Student: How can an antibody cover exposed hydrophobic side chains while also satisfying the acidic and basic groups around them? That is the problem at this site on a bacterial putative pre-16S rRNA nuclease.

The target is: MPESKPNGRILALDLGRRRVGSAVSDELGITAQGLECFEIRGRQGLLARIKEYQQRFPITAIVLGKPSHLDGSPTGLSRMVEETKIFLERRLQLPVHLYDERFTSKIAQQSLHQSGIKLKNNKCLLDKTAATIILTDYLKDHAAS

The starting Fv is: VH: QVQLQESGPGLVKPSETLSLTCTVSGFSVSEYSLHWVRQAPGKGLEWLGVIALGVYTDYNTPFTSRLTISVDTSKNQFSLKLSSVTAADTAVYYCARSIQNYFDHWGQGTLVTVSS VL: EIVLTQSPDFQSVTPKEKVTITCRASQSVSSSLHWYQQKPDQSPKLLIKHASQLVSGIPSRFSGSGSGTDFTLTINSLEAEDAATYYCQQGAGSTYTFGQGTKLEIK

Computed backbone of the complex, before any changes:
Amino acid sequence: MPESKPNGRILALDLGRRRVGSAVSDELGITAQGLECFEIRGRQGLLARIKEYQQRFPITAIVLGKPSHLDGSPTGLSRMVEETKIFLERRLQLPVHLYDERFTSKIAQQSLHQSGIKLKNNKCLLDKTAATIILTDYLKDHAAS
Amino acid sequence: QVQLQESGPGLVKPSETLSLTCTVSGFSVSEYSLHWVRQAPGKGLEWLGVIALGVYTDYNTPFTSRLTISVDTSKNQFSLKLSSVTAADTAVYYCARSIQNYFDHWGQGTLVTVSS
Amino acid sequence: EIVLTQSPDFQSVTPKEKVTITCRASQSVSSSLHWYQQKPDQSPKLLIKHASQLVSGIPSRFSGSGSGTDFTLTINSLEAEDAATYYCQQGAGSTYTFGQGTKLEIK
């Protein structure tokens, strides 16, 4: 994995309107580990949380999920994600990659449902699961390169 | 080695159900998004549907009432059933794997002819 | 649905010439546009992913460019083995769609 060498980790973020789910690659850059879910407190709050992650992990790149409407049209959320990419690249001086996955939320919902988890009471776990799926698919794409 | 292989009857009568199976090796059916894509003779490629990570199915709009995609994890296979077929369903059927919404591996394809 | 329109539909070309195939999307697909080669009686083969990323094992004479709605596949010095039909495919929309194909033949 060119961008996930043994001493570098990739951080993935599933940006929702109110919450962020997070995941990080393992030390070998092969698998994804879910981290947590937290409330969005503006762009500065997001930046501060990422800097906290940098203290725990040697993060070398960030992956942001870019949602689209199922019909392919942009969402207000997808525009926010594009703006967040630019902001984070500038402030962190790290590559930030967008990941375009339309099925991520549905896959996370179905996986939790099959495990007997009621989504009404577990929205944060849903967001964390989605971040893990985003990162896993990103790692597969970069292994194929 | 990543490999996908379609199997099933090559001839189906009108109004009956077309049924195909894709056997995969080198990965688990639950690790990737797996798709059916078809190509009518002399025509372009048409996406039919997906089963993503063994749990989520989605179908192209014209097929939502006739198409079922399912998985058998124990056999490492996924399947297509297309009901109420007509001559317009005559095509080569491919199974394919995707990463980040591109298709990185394809089966060899199997021709299905719908004829009386 | 996002419609992909390729141009030309067909081209007869001389070896060693540069070939350009275009793909226009009916709405933005950002960089989620991929190119495939299909030889007769074979399955499609991925050439270019994410508009411009050459897939491992594909000859460097192939390249891709574009973003948004307008994309180009280039074969910089055509070889006889490049005779095939070429398809673009988008992965941004609610469904996956392909262009209608561009058939290249060798003169």

Tutor: Call its heavy and light chains HC and LC, each numbered sequentially. Residues without either label belong to the target. HC CDR2 covers target Phe103 and Ile107, LC CDR3 meets Arg102, and HC CDR3 reaches from Asp100 to Asp137, Lys140 and Asp141. All structures and outcomes here come from computation, and no affinity is measured. Each mutant is compared with the parent, the best design so far.

Student: What does HC asparagine 101 to leucine do?

Tutor: It gives a large predicted loss. HC Asn101, in CDR3, hydrogen-bonds to the backbone of target Asp100. The mutant cannot be placed reliably, so its contacts are unknown. Leucine may be too bulky and greasy for this polar spot.

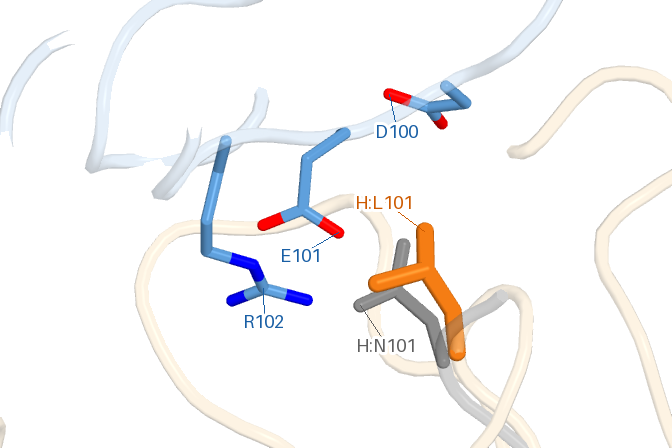
HC asparagine 101 to leucine is overlaid on the parent's pose, with the old side chain gray, the new one orange, and target Asp100, Glu101 and Arg102 blue. In every panel, a dashed line is a polar contact in that particular model; the discussion ignores those that don't recur across predictions.

Student: And HC valine 50 to proline with HC leucine 53 to isoleucine?

Tutor: This mutant is expected to be a much weaker binder. In the parent's CDR2, HC Val50 rests against target Phe103 and HC Leu53 against Ile107. No trustworthy pose emerges for the mutant. Proline could disturb the backbone, and isoleucine branches differently from leucine, but their effects cannot be separated.

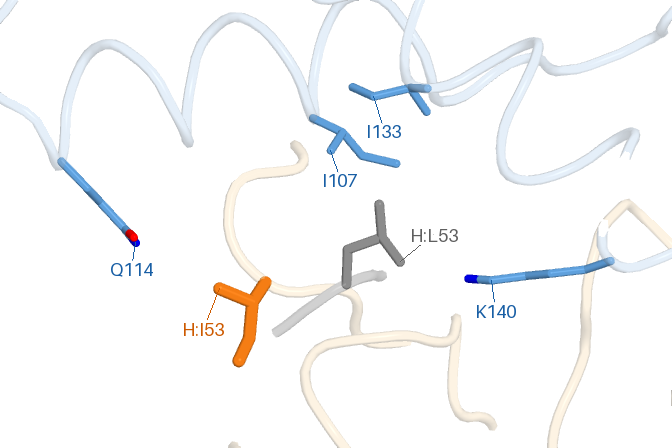
HC leucine 53 to isoleucine is overlaid on the parent's pose beside target Ile107, Gln114, Ile133 and Lys140.

Student: What about LC glycine 91 to tryptophan?

Tutor: It is predicted to be deleterious. LC Gly91, in CDR3, hydrogen-bonds to target Arg102 through its backbone. The mutant's placement is uncertain, so I can only suggest that a large ring crowds a spot where there was no side chain.

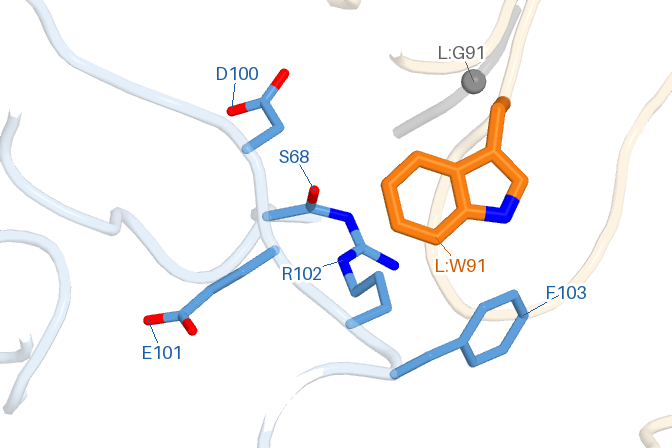
LC glycine 91 to tryptophan is shown with target Ser68, Asp100, Glu101, Arg102 and Phe103.

Student: How does HC asparagine 101 to threonine fare with LC alanine 92 to serine?

Tutor: The pair is a predicted gain, and this mutant becomes the parent. HC Thr101 gives up the hydrogen bond and only grazes target Asp100. LC Ser92, like the alanine, brushes Ser68, Asp100 and Arg102. Elsewhere, LC Ser32 gains a hydrogen bond to Asp100 and LC His50 settles against Asp141. The loops may fit better overall, though neither substitution can take the credit alone. Since the asparagine's bond is dispensable here, losing it probably does not by itself explain the leucine result.

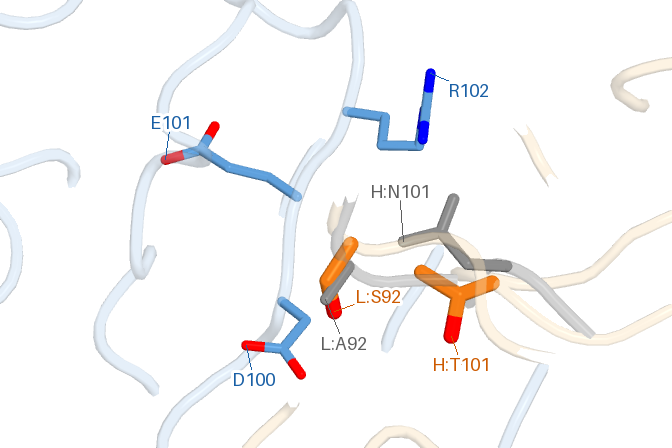
HC asparagine 101 to threonine and LC alanine 92 to serine appear with target Asp100, Glu101 and Arg102.

Student: What happens with HC serine 33 to asparagine?

Tutor: The mutant is expected to be a stronger binder and takes over as parent. HC Ser33, in CDR1, has no consistent contact with the target, while asparagine just reaches Ile107. It may fill a small gap, but so light a touch hardly explains the gain.

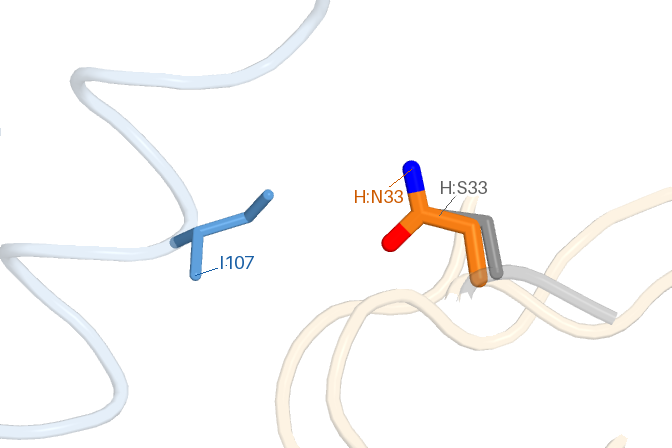
HC serine 33 to asparagine is shown with target Ile107.

Student: And HC alanine 52 to tryptophan?

Tutor: That is predicted to be strongly deleterious. HC Ala52, in CDR2, lies against target Ile107, and tryptophan touches both Ile107 and Phe103. However, HC Val50 and HC Asp58 lose Phe103, and LC Ser94 loses its backbone hydrogen bond to Arg102. The ring seems to wedge its neighbours away.

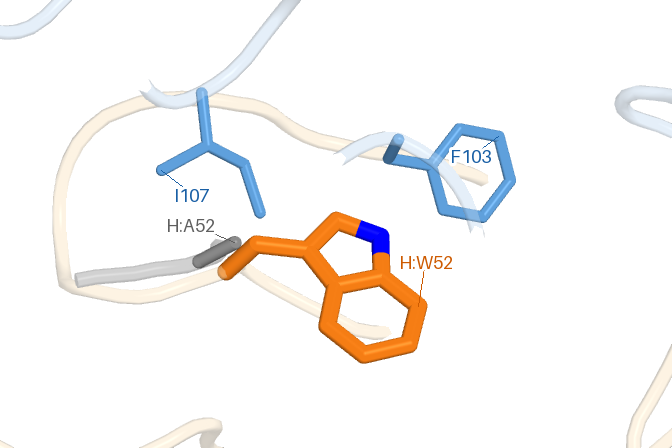
HC alanine 52 to tryptophan is drawn beside target Phe103 and Ile107.

Student: What about HC isoleucine 99 to threonine?

Tutor: A large predicted loss follows. HC Ile99, in CDR3, leans on target Lys140 and Asp141, whereas threonine keeps only Asp141. HC Gln100 lets go of Asp137 and Asp141, and HC Asp58 leaves Phe103, although LC Ser30 gains a hydrogen bond to Lys66. Isoleucine's larger nonpolar surface probably suits the lysine's hydrocarbon stem and steadies the loop.

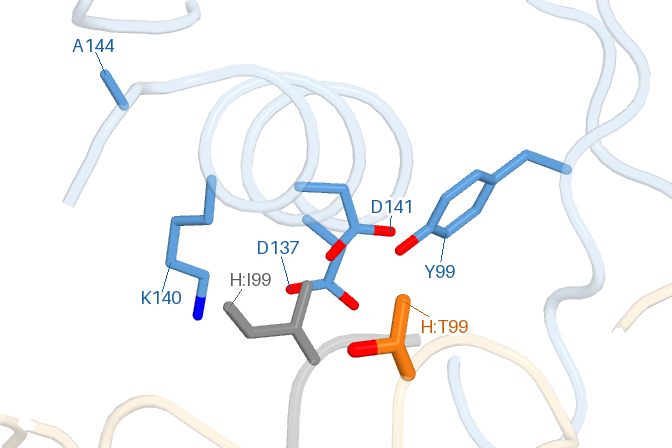
HC isoleucine 99 to threonine appears with target Tyr99, Asp137, Lys140, Asp141 and Ala144.

Student: Suppose LC glycine 91 to aspartate comes with LC serine 94 to glutamate?

Tutor: Then we expect a much weaker binder. LC Asp91 trades the glycine's backbone hydrogen bond for packing and a salt bridge with target Arg102, while LC Glu94 keeps the serine's backbone bond to it. HC Gln100 loses contact with Asp141, and LC Ser92 loses a hydrogen bond that it makes to Asp100 in the current parent. Added acids may be costly near Asp100, or the loop may need glycine's flexibility. The pair leaves this open.

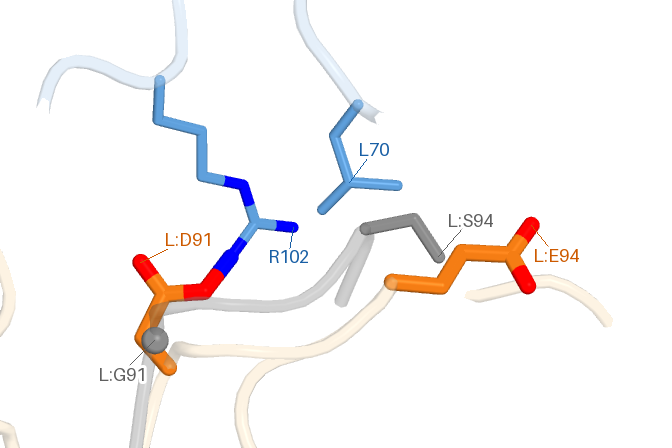
LC glycine 91 to aspartate and LC serine 94 to glutamate are shown with target Leu70 and Arg102.

Student: How about LC serine 32 to lysine?

Tutor: It is predicted to be neutral, so the parent stays. LC Ser32, in CDR1, hydrogen-bonds to target Asp100, but lysine only skims it, and the bond from LC Ser92 goes too. General attraction between the opposite charges might offset those losses.

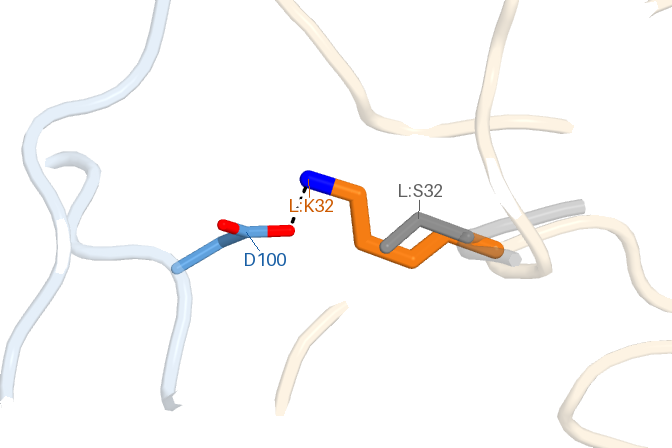
LC serine 32 to lysine is drawn beside target Asp100.

Student: And LC glycine 91 to aspartate with LC tyrosine 96 to glutamine?

Tutor: Together they give a large predicted loss. LC Asp91 forms a salt bridge with target Arg102 and this time keeps the backbone bond. LC Tyr96 lies against Arg102 and Phe103, but glutamine holds neither. HC Gln100 gains a bond to the Asp100 backbone while losing Asp141, and the bonds from LC Lys49 to Ser145 and LC Ser92 to Asp100 disappear. Removing the ring plausibly hurts, though every mutant replacing LC Gly91 fares poorly, so either substitution could be responsible.

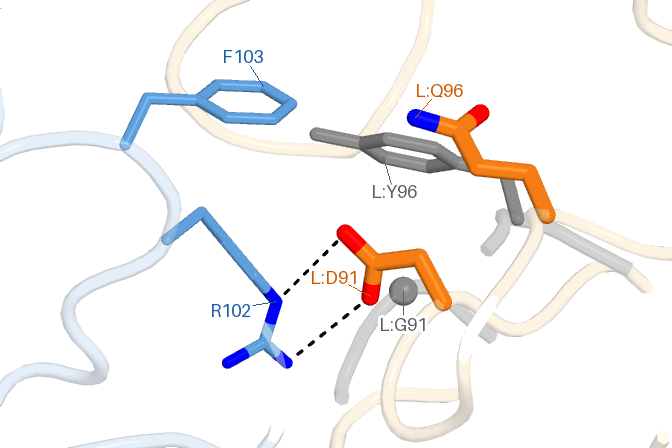
LC glycine 91 to aspartate and LC tyrosine 96 to glutamine appear with target Arg102 and Phe103.

Student: What does HC glutamine 100 to arginine do?

Tutor: It is predicted to be beneficial and is carried forward. HC Gln100 touches target Tyr99 and Asp141, and its backbone hydrogen-bonds to Asp137. Arginine keeps all that and adds a salt bridge with Asp141, a hydrogen bond to the Leu98 backbone, and packing against Asp137 and Tyr138. Its long stem and positive tip appear well matched to this aromatic, acidic patch.

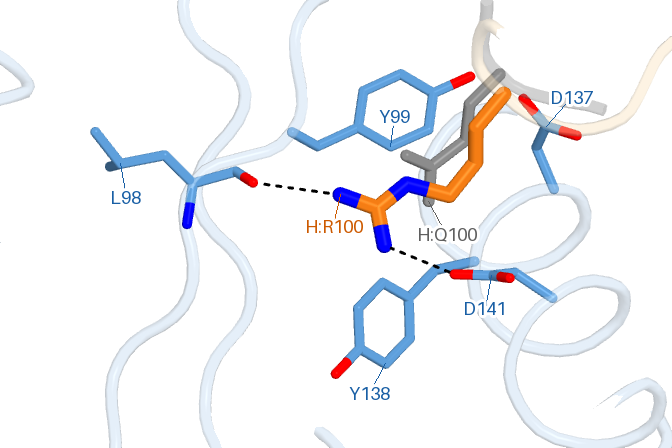
HC glutamine 100 to arginine is shown with target Leu98, Tyr99, Asp137, Tyr138 and Asp141.

Student: And LC serine 92 to arginine?

Tutor: Predicted binding is essentially unchanged, and the parent keeps serine. Arginine replaces the hydrogen bond to target Asp100 with packing and a salt bridge, but it also approaches the positive Lys66. Attraction and repulsion may roughly cancel.

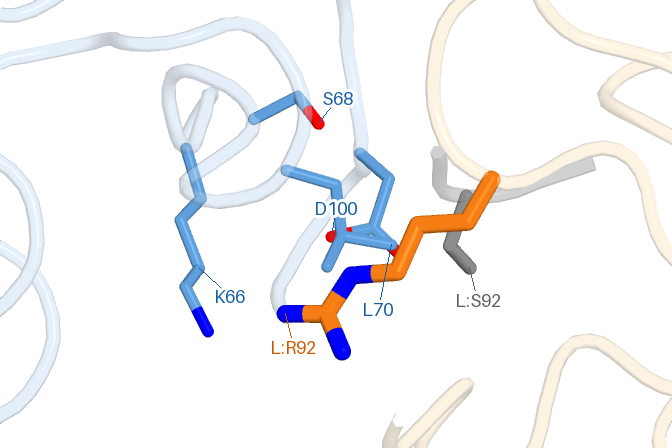
LC serine 92 to arginine appears with target Lys66, Ser68, Leu70 and Asp100.

Student: What about HC tyrosine 102 to aspartate?

Tutor: The mutant is expected to be a far weaker binder. HC Tyr102, in CDR3, rests on target Asp141 and hydrogen-bonds to it, whereas aspartate brings a like charge close. HC Ile99 gains contact with Asp137, but HC Arg100 loses its bond to Leu98, and the parent's contacts from HC Leu53 to Ile133 and HC Tyr56 to Ile107 vanish. Repulsion and the missing ring probably unsettle the wider interface.

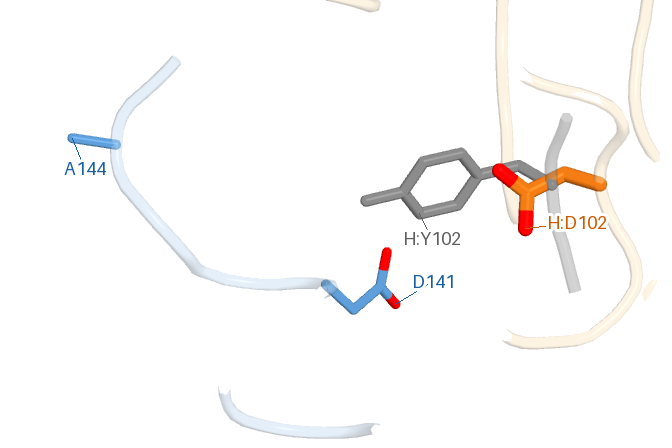
HC tyrosine 102 to aspartate is drawn beside target Asp141 and Ala144.

Student: How does HC alanine 52 to valine fare?

Tutor: It is a large predicted loss. In this parent HC Ala52 touches target Phe103 and Ile107, and valine does too. Yet HC Leu53 loses Ile133 and LC Tyr96 loses Phe103. Taken with the tryptophan mutant, this suggests room for little more than a methyl group.

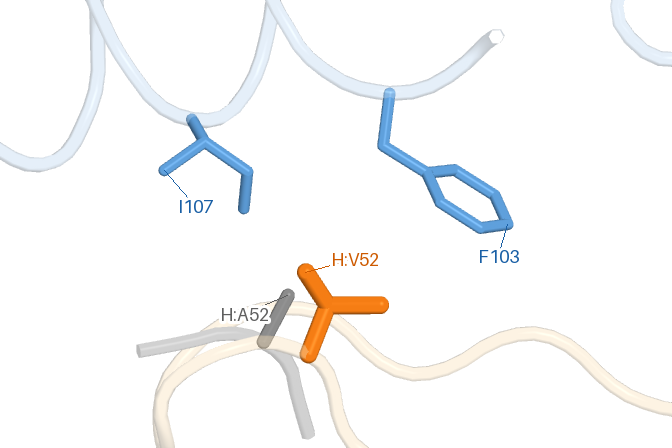
HC alanine 52 to valine is shown with target Phe103 and Ile107.

Student: And HC asparagine 33 to proline?

Tutor: That substitution is predicted to be deleterious. HC Asn33 now lightly touches target Phe103 and Ile107. Proline makes no lasting contact, and HC Leu53 slips off Ile133. Like serine, it may lack the reach, and it may also constrain the backbone.

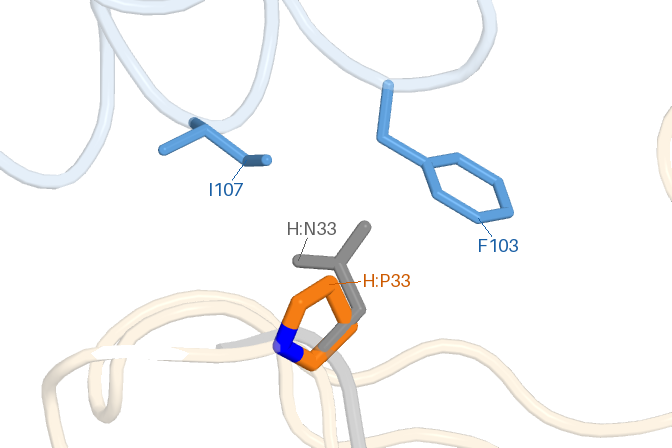
HC asparagine 33 to proline appears with target Phe103 and Ile107.

Student: What happens with HC tyrosine 56 to isoleucine?

Tutor: A weaker binder is expected. HC Tyr56, in CDR2, spans target Phe103, Lys106 and Ile107, while isoleucine misses Phe103. HC Ala52 and HC Val55 also lose Ile107, and HC Leu53 loses Ile133. The broad ring likely helps seat the whole loop on the hydrophobic patch.

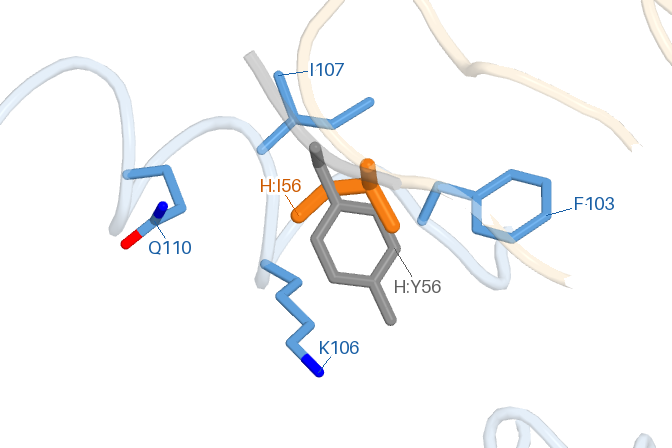
HC tyrosine 56 to isoleucine is drawn with target Phe103, Lys106, Ile107 and Gln110.

Student: Which design comes out best overall?

Tutor: The one combining HC serine 33 to asparagine, HC glutamine 100 to arginine, HC asparagine 101 to threonine and LC alanine 92 to serine. It is expected to be a much stronger binder than the starting Fv, and its interface is modelled with confidence.

Its sequence is: VH: QVQLQESGPGLVKPSETLSLTCTVSGFSVSEYNLHWVRQAPGKGLEWLGVIALGVYTDYNTPFTSRLTISVDTSKNQFSLKLSSVTAADTAVYYCARSIRTYFDHWGQGTLVTVSS VL: EIVLTQSPDFQSVTPKEKVTITCRASQSVSSSLHWYQQKPDQSPKLLIKHASQLVSGIPSRFSGSGSGTDFTLTINSLEAEDAATYYCQQGSGSTYTFGQGTKLEIK

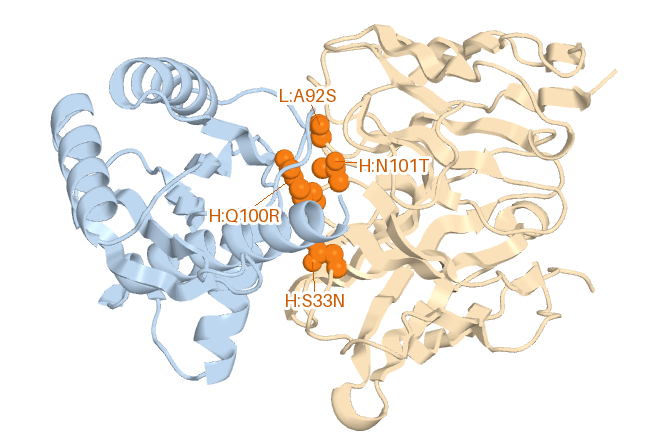
The whole final complex shows the target in pale blue and the binder in pale orange, with side chains that differ from the start as orange spheres.

Student: So what does this target want from a binder?

Tutor: Over target Phe103 and Ile107, the predictions favor a closely fitted nonpolar surface, with tiny HC Ala52 and aromatic HC Tyr56 alongside HC Val50 and HC Leu53, and HC Asn33 at the edge. Around Asp137, Lys140 and Asp141, they favor hydrophobic HC Ile99, long and positive HC Arg100, and the hydrogen-bonding ring of HC Tyr102, supported by LC Lys49 and LC His50. Near Asp100 they favor small polar HC Thr101 and LC Ser92, judged as a pair. By Arg102, the preferred design keeps LC Gly91 and the backbone bond from LC Ser94, with LC Tyr96 against neighbouring Phe103.

They argue against added bulk at HC 52 or LC 91, leucine at HC 101, proline at HC 33, an acid facing Asp141, and shrinking HC Ile99 or HC Tyr56. In these predictions, a new contact or salt bridge tends to pay off only when it preserves the surrounding contacts and keeps clear of like charges.